# Substitutions in a minibinder against a ChlI/MoxR AAA lid domain

The target is a bacterial ChlI/MoxR AAA lid domain-containing protein.

Target sequence: MKTYVVGVVNATRSHPDVYLGASPRGSLALARASQAYALIQGRDFVLPDDVKQLAGPTLSHRLILQPQARLKDLAATTVIAEVLASVPVELSQTAARA

Starting binder sequence: SKAMAIRGFNILLEVIREQHREAKGEKMREALKEDAEVLPRLFLNALKKQTSDKRFIRYLADEQDAVFRELFLQ

A model of the two together, with the target as the first chain:
């Protein structure tokens, strides 16, 4: 699951509406928040849906959007949804570690 | 189990505290405040699907509220 988290964070840095994306500290925050979310649900392993649910509220404040995106009122959460749709999920659920 | 839920909430609270320490400037702190309002709600909603113990749910909700007030409502 760490590969998916890193892929999502890296994609925020290359998205055309993003001036400055999330950093490796953002990857750590998302990984830990996803682990916490799995634990709340009684799991000791992280699923892709955990990452997808938490990426917005974990990463949104870390993004600086391009001026043209801000002028059209594009929300950071919308950018993150587009990033999540663009990053392939690796099939490693049976080997997941919390 | 309640032990796992407590561990998860403690990790969540540490994530929020670390993000608060990293936030520089008023604009980043305001954006973080919005994110920090959403995270506890998602966690409590997930907890409610795992247990019907309303006292336990309320206990964790009160702990999250206390941390939020400490960090953002000074």
């Amino acid at each position: 699951m760490k590969t998916y988290v890193v892929g999502v964070v890296n994609a925020t840095r290359s998205h055309p509406d993003v001036y400055l994306g999330a950093s490796p500290r953002g990857s750590l925050a998302l990984a830990r928040a996803s682990q916490a979310y799995a634990l709340i649900q009684g799991r000791d392993f992280v699923l892709p849906d955990d990452v997808k649910q938490l990426a917005g509220p974990t990463l949104s404040h870390r993004l600086i959007l391009q001026p043209q995106a801000r002028l059209k009122d594009l929300a950071a959460t919308t950018v993150i949804a587009e990033v999540l749709a663009s990053v392939p999920v690796e099939l490693s659920q049976t080997a997941a570690r919390a | 189990s309640k032990a796992m839920a407590i561990r998860g909430f403690n990790i969540l609270l540490e994530v929020i505290r670390e993000q608060h320490r990293e936030a520089k400037g008023e604009k980043m702190r305001e954006a973080l405040k919005e994110d920090a309002e959403v995270l506890p709600r998602l966690f409590l909603n997930a907890l409610k699907k795992q247990t019907s113990d309303k006292r336990f749910i309320r206990y964790l909700a009160d702990e999250q509220d206390a941390v939020f007030r400490e960090l953002f409502l000074q």

All structures and binding effects described here are computed rather than measured, and they may be mistaken.

## D35S

The D35S mutant should bind the target about as well as the starting design. In the binder's second helix, D35 lies against target P57, S60 and H61 and hydrogen-bonds to H61, including its backbone. The shorter serine gives up S60 and H61 but hydrogen-bonds to the backbone of P57, while binder E18 gains a salt bridge with target R32. These new interactions may offset the loss. The starting design remains the current lead.

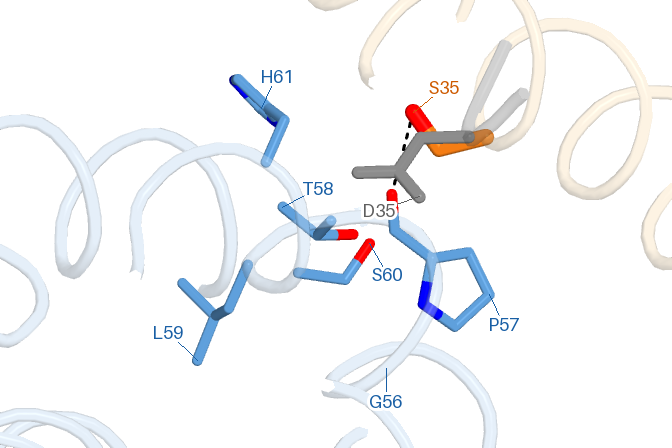
D35S near target P57, S60 and H61, with the old side chain in gray, the new one in orange and target residues in blue. The close-ups each come from a single predicted structure, whose polar contacts are dashed; the text goes by what most predictions agree on, which may be fewer bonds.

## Q19S+V38T

In silico, Q19S+V38T should raise affinity for the target. Q19, in the binder's first helix, rests against target H61 and hydrogen-bonds to both H61 and R62, whereas serine keeps only the bond to R62. In the second helix, threonine is close to valine in shape and preserves the contact that binder position 38 makes with target P57.

The contacts do not explain the gain, and neither substitution is tested alone. Both carry forward in the new current lead.

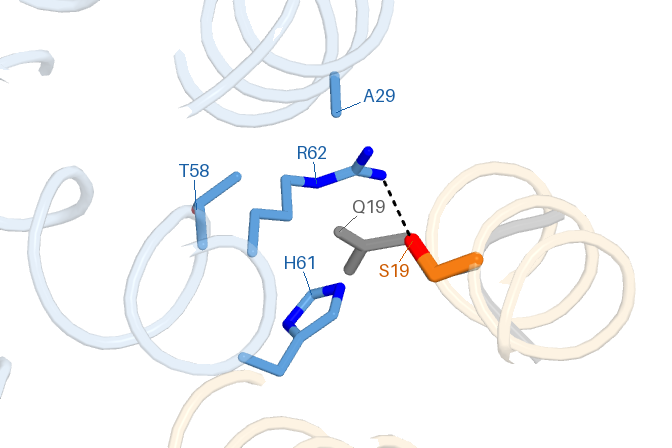
Q19S with target A29, T58, H61 and R62.

## L32N

Carrying L32N, the binder is predicted to form a weaker interaction with the target than the current lead does. Binder L32, in the second helix, sits against target H61, and asparagine still reaches that residue. A polar amide is probably a poorer cover for the histidine ring than leucine, and asparagine is also less favorable in a helix. L32 stays.

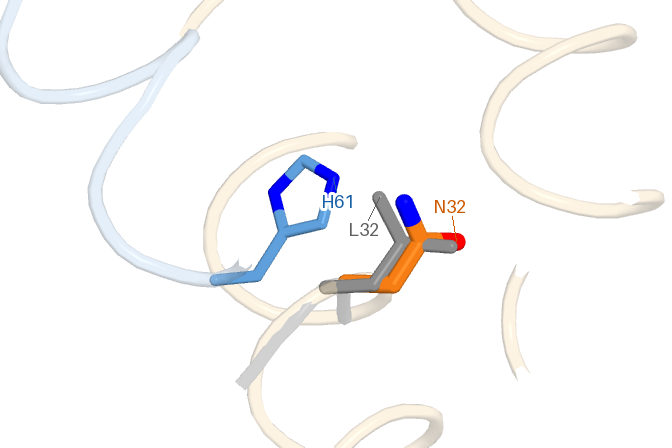
L32N beside target H61.

## V15T+D35E

The predicted binding outcome for V15T+D35E, compared with the current lead, is a large loss. Binder V15, in the first helix, nestles against target A29 and R32, which the more polar threonine only grazes. At binder position 35, the longer glutamate still touches and hydrogen-bonds to target H61, but it loses the bond to that residue's backbone and the contact with P57. The salt bridge between binder E22 and target R62 also disappears.

Both helices seem to fit less well, so the blame cannot be assigned to either substitution. Neither is kept.

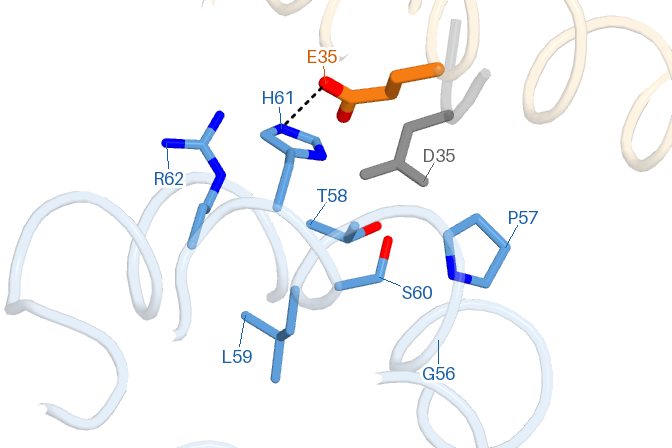
D35E with target P57, S60, H61 and R62.

## N10Q

The computed verdict on N10Q is that binding holds steady. Binder position 10 is in the first helix, but neither asparagine nor glutamine makes a lasting contact with the target. Lengthening an amide side chain by a methylene group plausibly matters little there, and the current lead is unchanged.

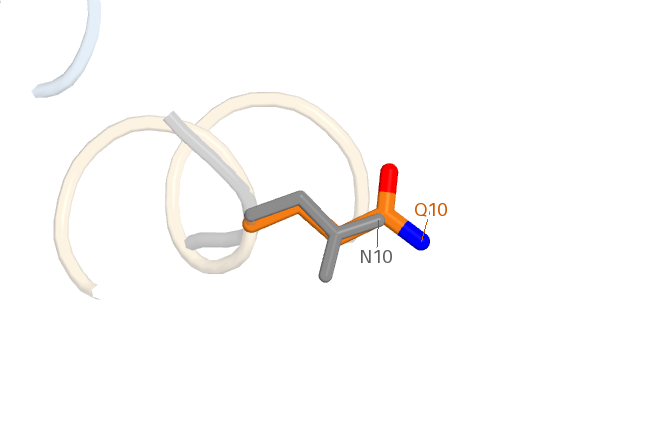
N10Q, with no target residue near enough to be drawn.

## M4E+L42F

The M4E+L42F mutant should bind the target far less tightly than the current lead. Near the start of the binder's first helix, M4 stretches across target L39 and the loop residues G42, R43 and D44. Glutamate retains only G42, perhaps because its charge suits neither the leucine nor the nearby aspartate.

In the second helix, binder L42 brushes target Y37, Q53, L54 and P57, while phenylalanine settles against Y37. Binder E22 gains contact with target R25, but binder D35 and T38 leave target P57, and binder Q50 leaves target Q41. The larger ring may displace the second helix, although its effect cannot be separated from that of M4E. Both are discarded.

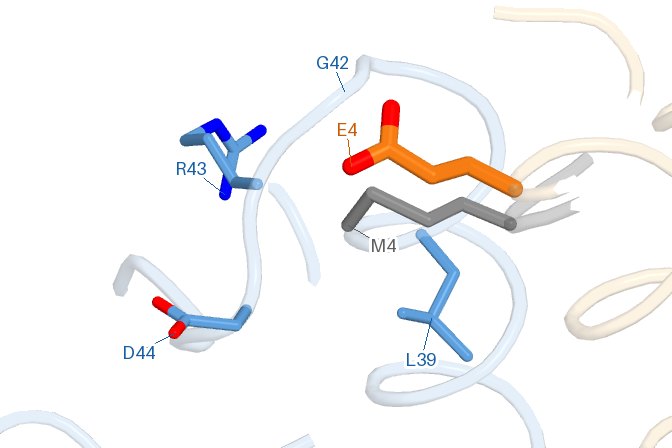
M4E with target L39, G42, R43 and D44.

## F9N

In silico, F9N should increase affinity for the target. Binder F9, in the first helix, leans on target I40, whereas asparagine has no persistent target contact. Further along that helix, binder E22 comes to lie against target R25.

Giving up a hydrophobic contact would usually be expected to cost affinity, but binder A5, F43 and L47 also cover target I40. Removing the bulky ring may let the helix settle more favorably, though the contacts do not establish this. F9N joins Q19S and V38T in the current lead.

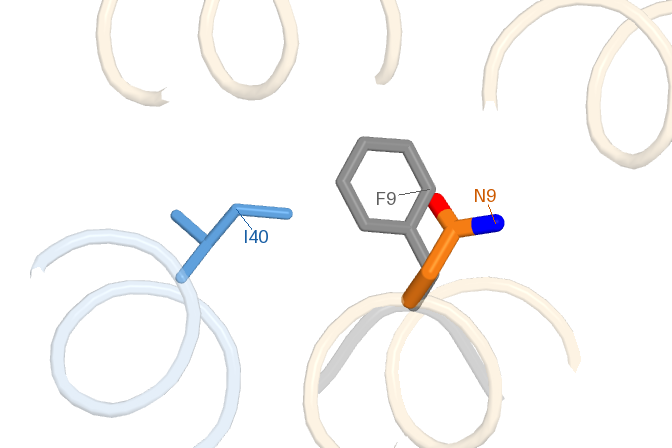
F9N near target I40.

## L39F

With L39F, the binder's modelled interaction with the target is much weaker than that of the current lead. Binder L39, in the second helix, rests on target P57. Phenylalanine reaches target L54 and T58 as well, while binder D35 loses its close packing against target H61.

Touching more of the target need not mean fitting it better. The rigid ring may be too large for this space and disturb its neighbors. The leucine is retained.

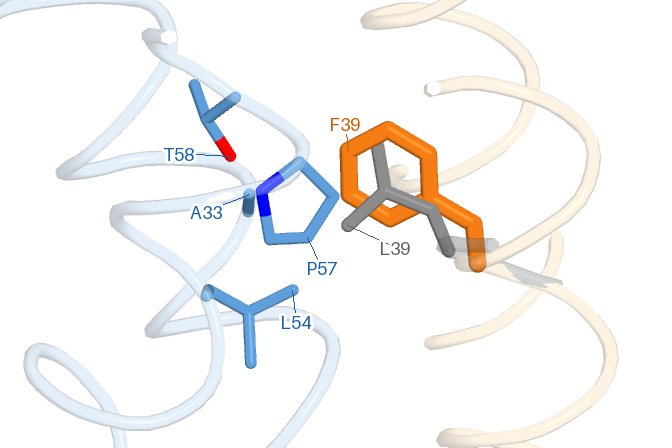
L39F among target A33, L54, P57 and T58.

## M28E+A36V

Relative to the current lead, the expected binding outcome for M28E+A36V is a loss. Both positions are in the binder's second helix. M28 only skims target H61, and glutamate makes no steady contact. Binder A36 has no regular partner on the target, while valine just reaches target P57.

Other contacts shift too. Binder D35 gains target S60 and binder L42 gains target Y37, but binder A5, E22 and A31 lose their packing against target I40, R25 and H61, respectively. This suggests a small repositioning of the binder, which this mutant alone cannot trace to either substitution. The pair is not carried forward.

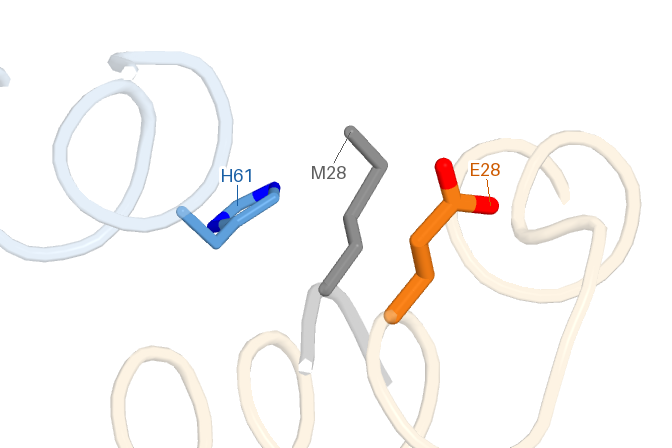
M28E near target H61.

## Q74N

For Q74N, the predicted verdict is unchanged binding. This is the binder's last residue, in a loop, and neither amide side chain engages the target. Shortening it seems to be of little consequence, and the current lead keeps Q74.

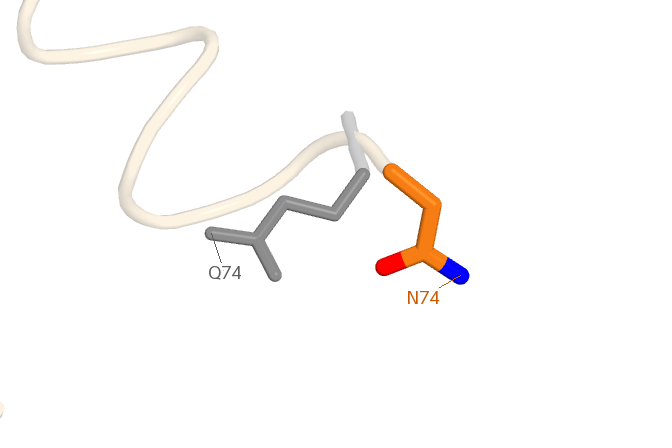
Q74N, with no target residue close enough to show.

## A36V+R55A

The A36V+R55A mutant should bind the target less tightly than the current lead. Binder position 36, in the second helix, and position 55, in the third, have no stable target contacts before or after, so the contacts offer no explanation.

Valine branches close to the backbone and suits a helix less well than alanine, which could affect the binder's own structure. A36V has now appeared in two mutants with predicted losses, though R55A may contribute here. Neither substitution is adopted.

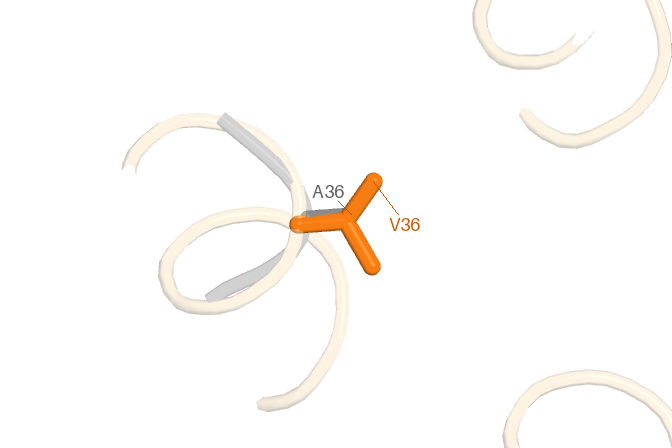
A36V, with no target residue within drawing range.

## M28E

In silico, M28E alone should not appreciably alter affinity for the target. As before, glutamate gives up the binder methionine's faint touch on target H61, which appears dispensable. This points to A36V as the likelier cause of the predicted loss in M28E+A36V, although the valine is never tested by itself. The current lead keeps M28.

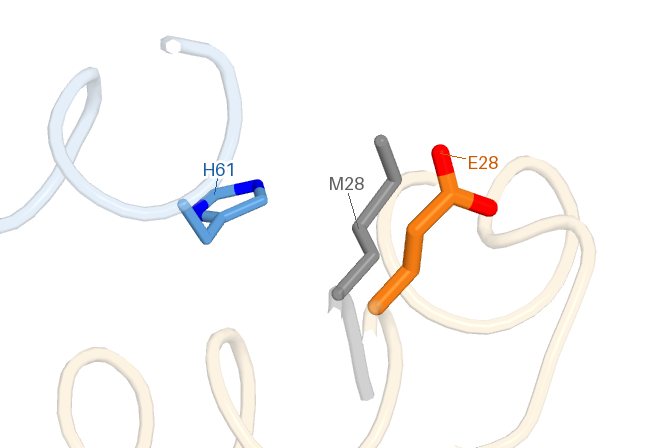
M28E on its own, near target H61.

## T38E+A66E

Carrying T38E+A66E, the binder should form an interaction with the target that roughly matches that of the current lead. Glutamate at binder position 38 maintains threonine's contact with target P57, possibly through its methylene groups, leaving the charge toward solvent. Binder position 66, in the third helix, stays clear of the target as either alanine or glutamate. The added charges seem tolerated, but they are not carried forward.

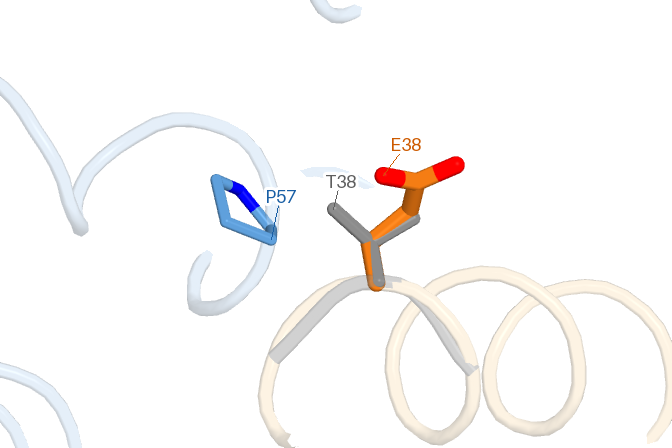
T38E beside target P57.

## Y59K

Set against the current lead, the predicted binding outcome for Y59K is a wash. Binder Y59 belongs to the third helix, and neither it nor the lysine has a sustained target contact. That probably explains why even exchanging an aromatic ring for a positive charge makes little difference. Y59 remains.

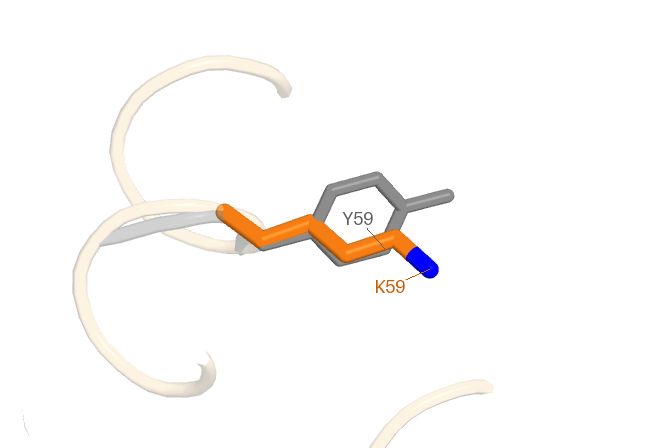
Y59K, with no target residue nearby to draw.

## G8P+E22D

The computed verdict on G8P+E22D is that binding worsens sharply. In the current lead's first helix, G8 lightly touches target A36 and L39, while E22 lies along target R25 and forms salt bridges with R25 and R62. The mutant cannot be placed reliably on the target, so its contacts are unknown.

Proline lacks the backbone hydrogen that a helix needs and may kink this one. Aspartate keeps the charge but could be too short to reach both arginines. Either could be responsible, and both are dropped.

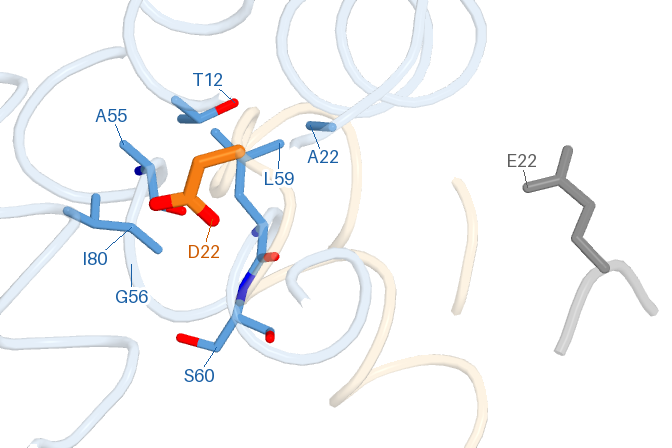
E22D, with the mutant laid onto the earlier design's pose and target residues including A55, G56, L59 and S60 drawn.

## L39K

The L39K mutant should bind the target much less tightly than the current lead. The binder's leucine sits against target P57, but with lysine no dependable bound arrangement emerges. Burying a charge beside the proline would probably be costly. Together with L39F, this suggests that the position needs both nonpolar character and a leucine-like size. Binder L39 stays.

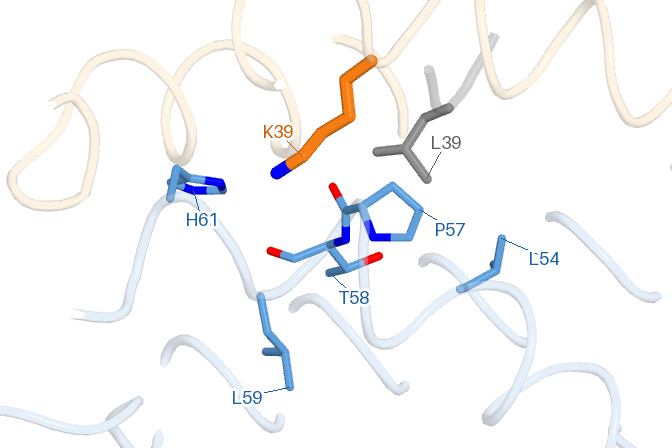
L39K, with the mutant laid onto the earlier design's pose near target L54, P57, T58 and H61.

## M4R+G8A

In silico, M4R+G8A should leave affinity for the target about the same. Arginine at binder position 4 keeps methionine's contacts with target L39 and G42 but loses R43 and D44. Alanine at binder position 8 adds a methyl group that fits against target A36, L39 and I40, where glycine made only slight contact.

Binder Q50 gains a hydrogen bond to the backbone of target Q41, while binder A5 and R7 lose target I40 and L39, respectively. Gains and losses may cancel, and the current lead stands.

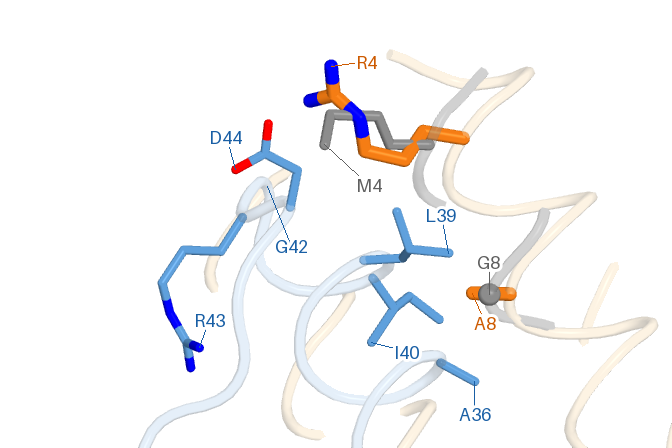
M4R+G8A with target A36, L39, I40, G42, R43 and D44.

## F43M

With F43M, the binder's predicted interaction with the target is on a par with that of the current lead. Binder F43, in the second helix, occupies a hydrophobic patch formed by target A36, Y37, I40 and L54. Methionine keeps all of these but L54, suggesting that a flexible nonpolar chain can substitute for the ring. F43 is retained.

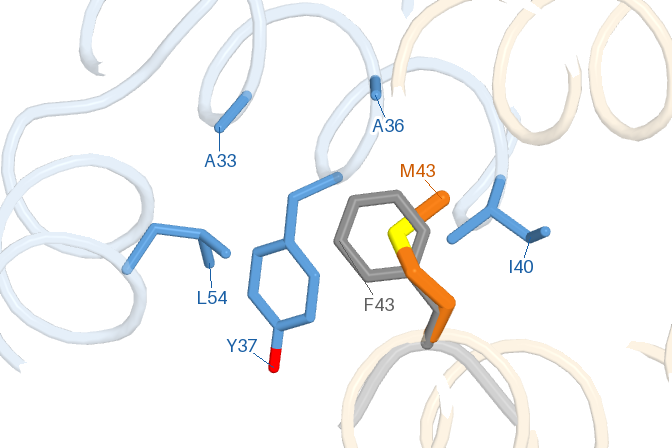
F43M with target A36, Y37, I40 and L54.

## What the target wants from a binder

The best design overall carries F9N+Q19S+V38T. It has a confidently modelled interface and is predicted to bind more tightly than the starting design.

Final binder sequence: SKAMAIRGNNILLEVIRESHREAKGEKMREALKEDAETLPRLFLNALKKQTSDKRFIRYLADEQDAVFRELFLQ

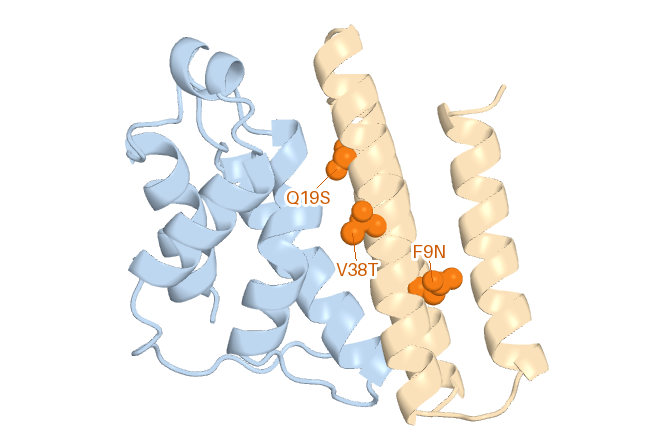
The final complex, with the target in pale blue, the binder in pale orange and the side chains changed by F9N+Q19S+V38T as orange spheres.

The predictions favor a binder whose first two helices cover the target's hydrophobic surface. Around target A36, Y37, I40 and L54, binder position 43 suits a sizable nonpolar side chain, either phenylalanine or methionine, supported by binder A5, I11, A46 and L47. Leucine is preferred at binder position 39, against target P57, and at position 32, against target H61. Binder M4 by the target's G42–D44 loop and binder V15 by target A29 and R32 are reasonable to keep, although they were changed only in pairs.

Polar side chains complete the modelled interface. Binder E22 pairs with target R25 and R62, binder S19 hydrogen-bonds to R62, and binder D35 hydrogen-bonds to target H61, with serine a tolerated alternative in the starting design. Asparagine is favored over phenylalanine at binder position 9, and S19 and T38 are favored as a pair. Binder positions 10, 28, 59, 66 and 74 appear permissive for the substitutions tried.

The predictions argue most clearly against an aromatic ring or a positive charge at binder position 39, and also against asparagine at 32 and probably valine at 36. V15T+D35E, M4E+L42F and G8P+E22D are strongly disfavored as combinations, with the share of each substitution unresolved.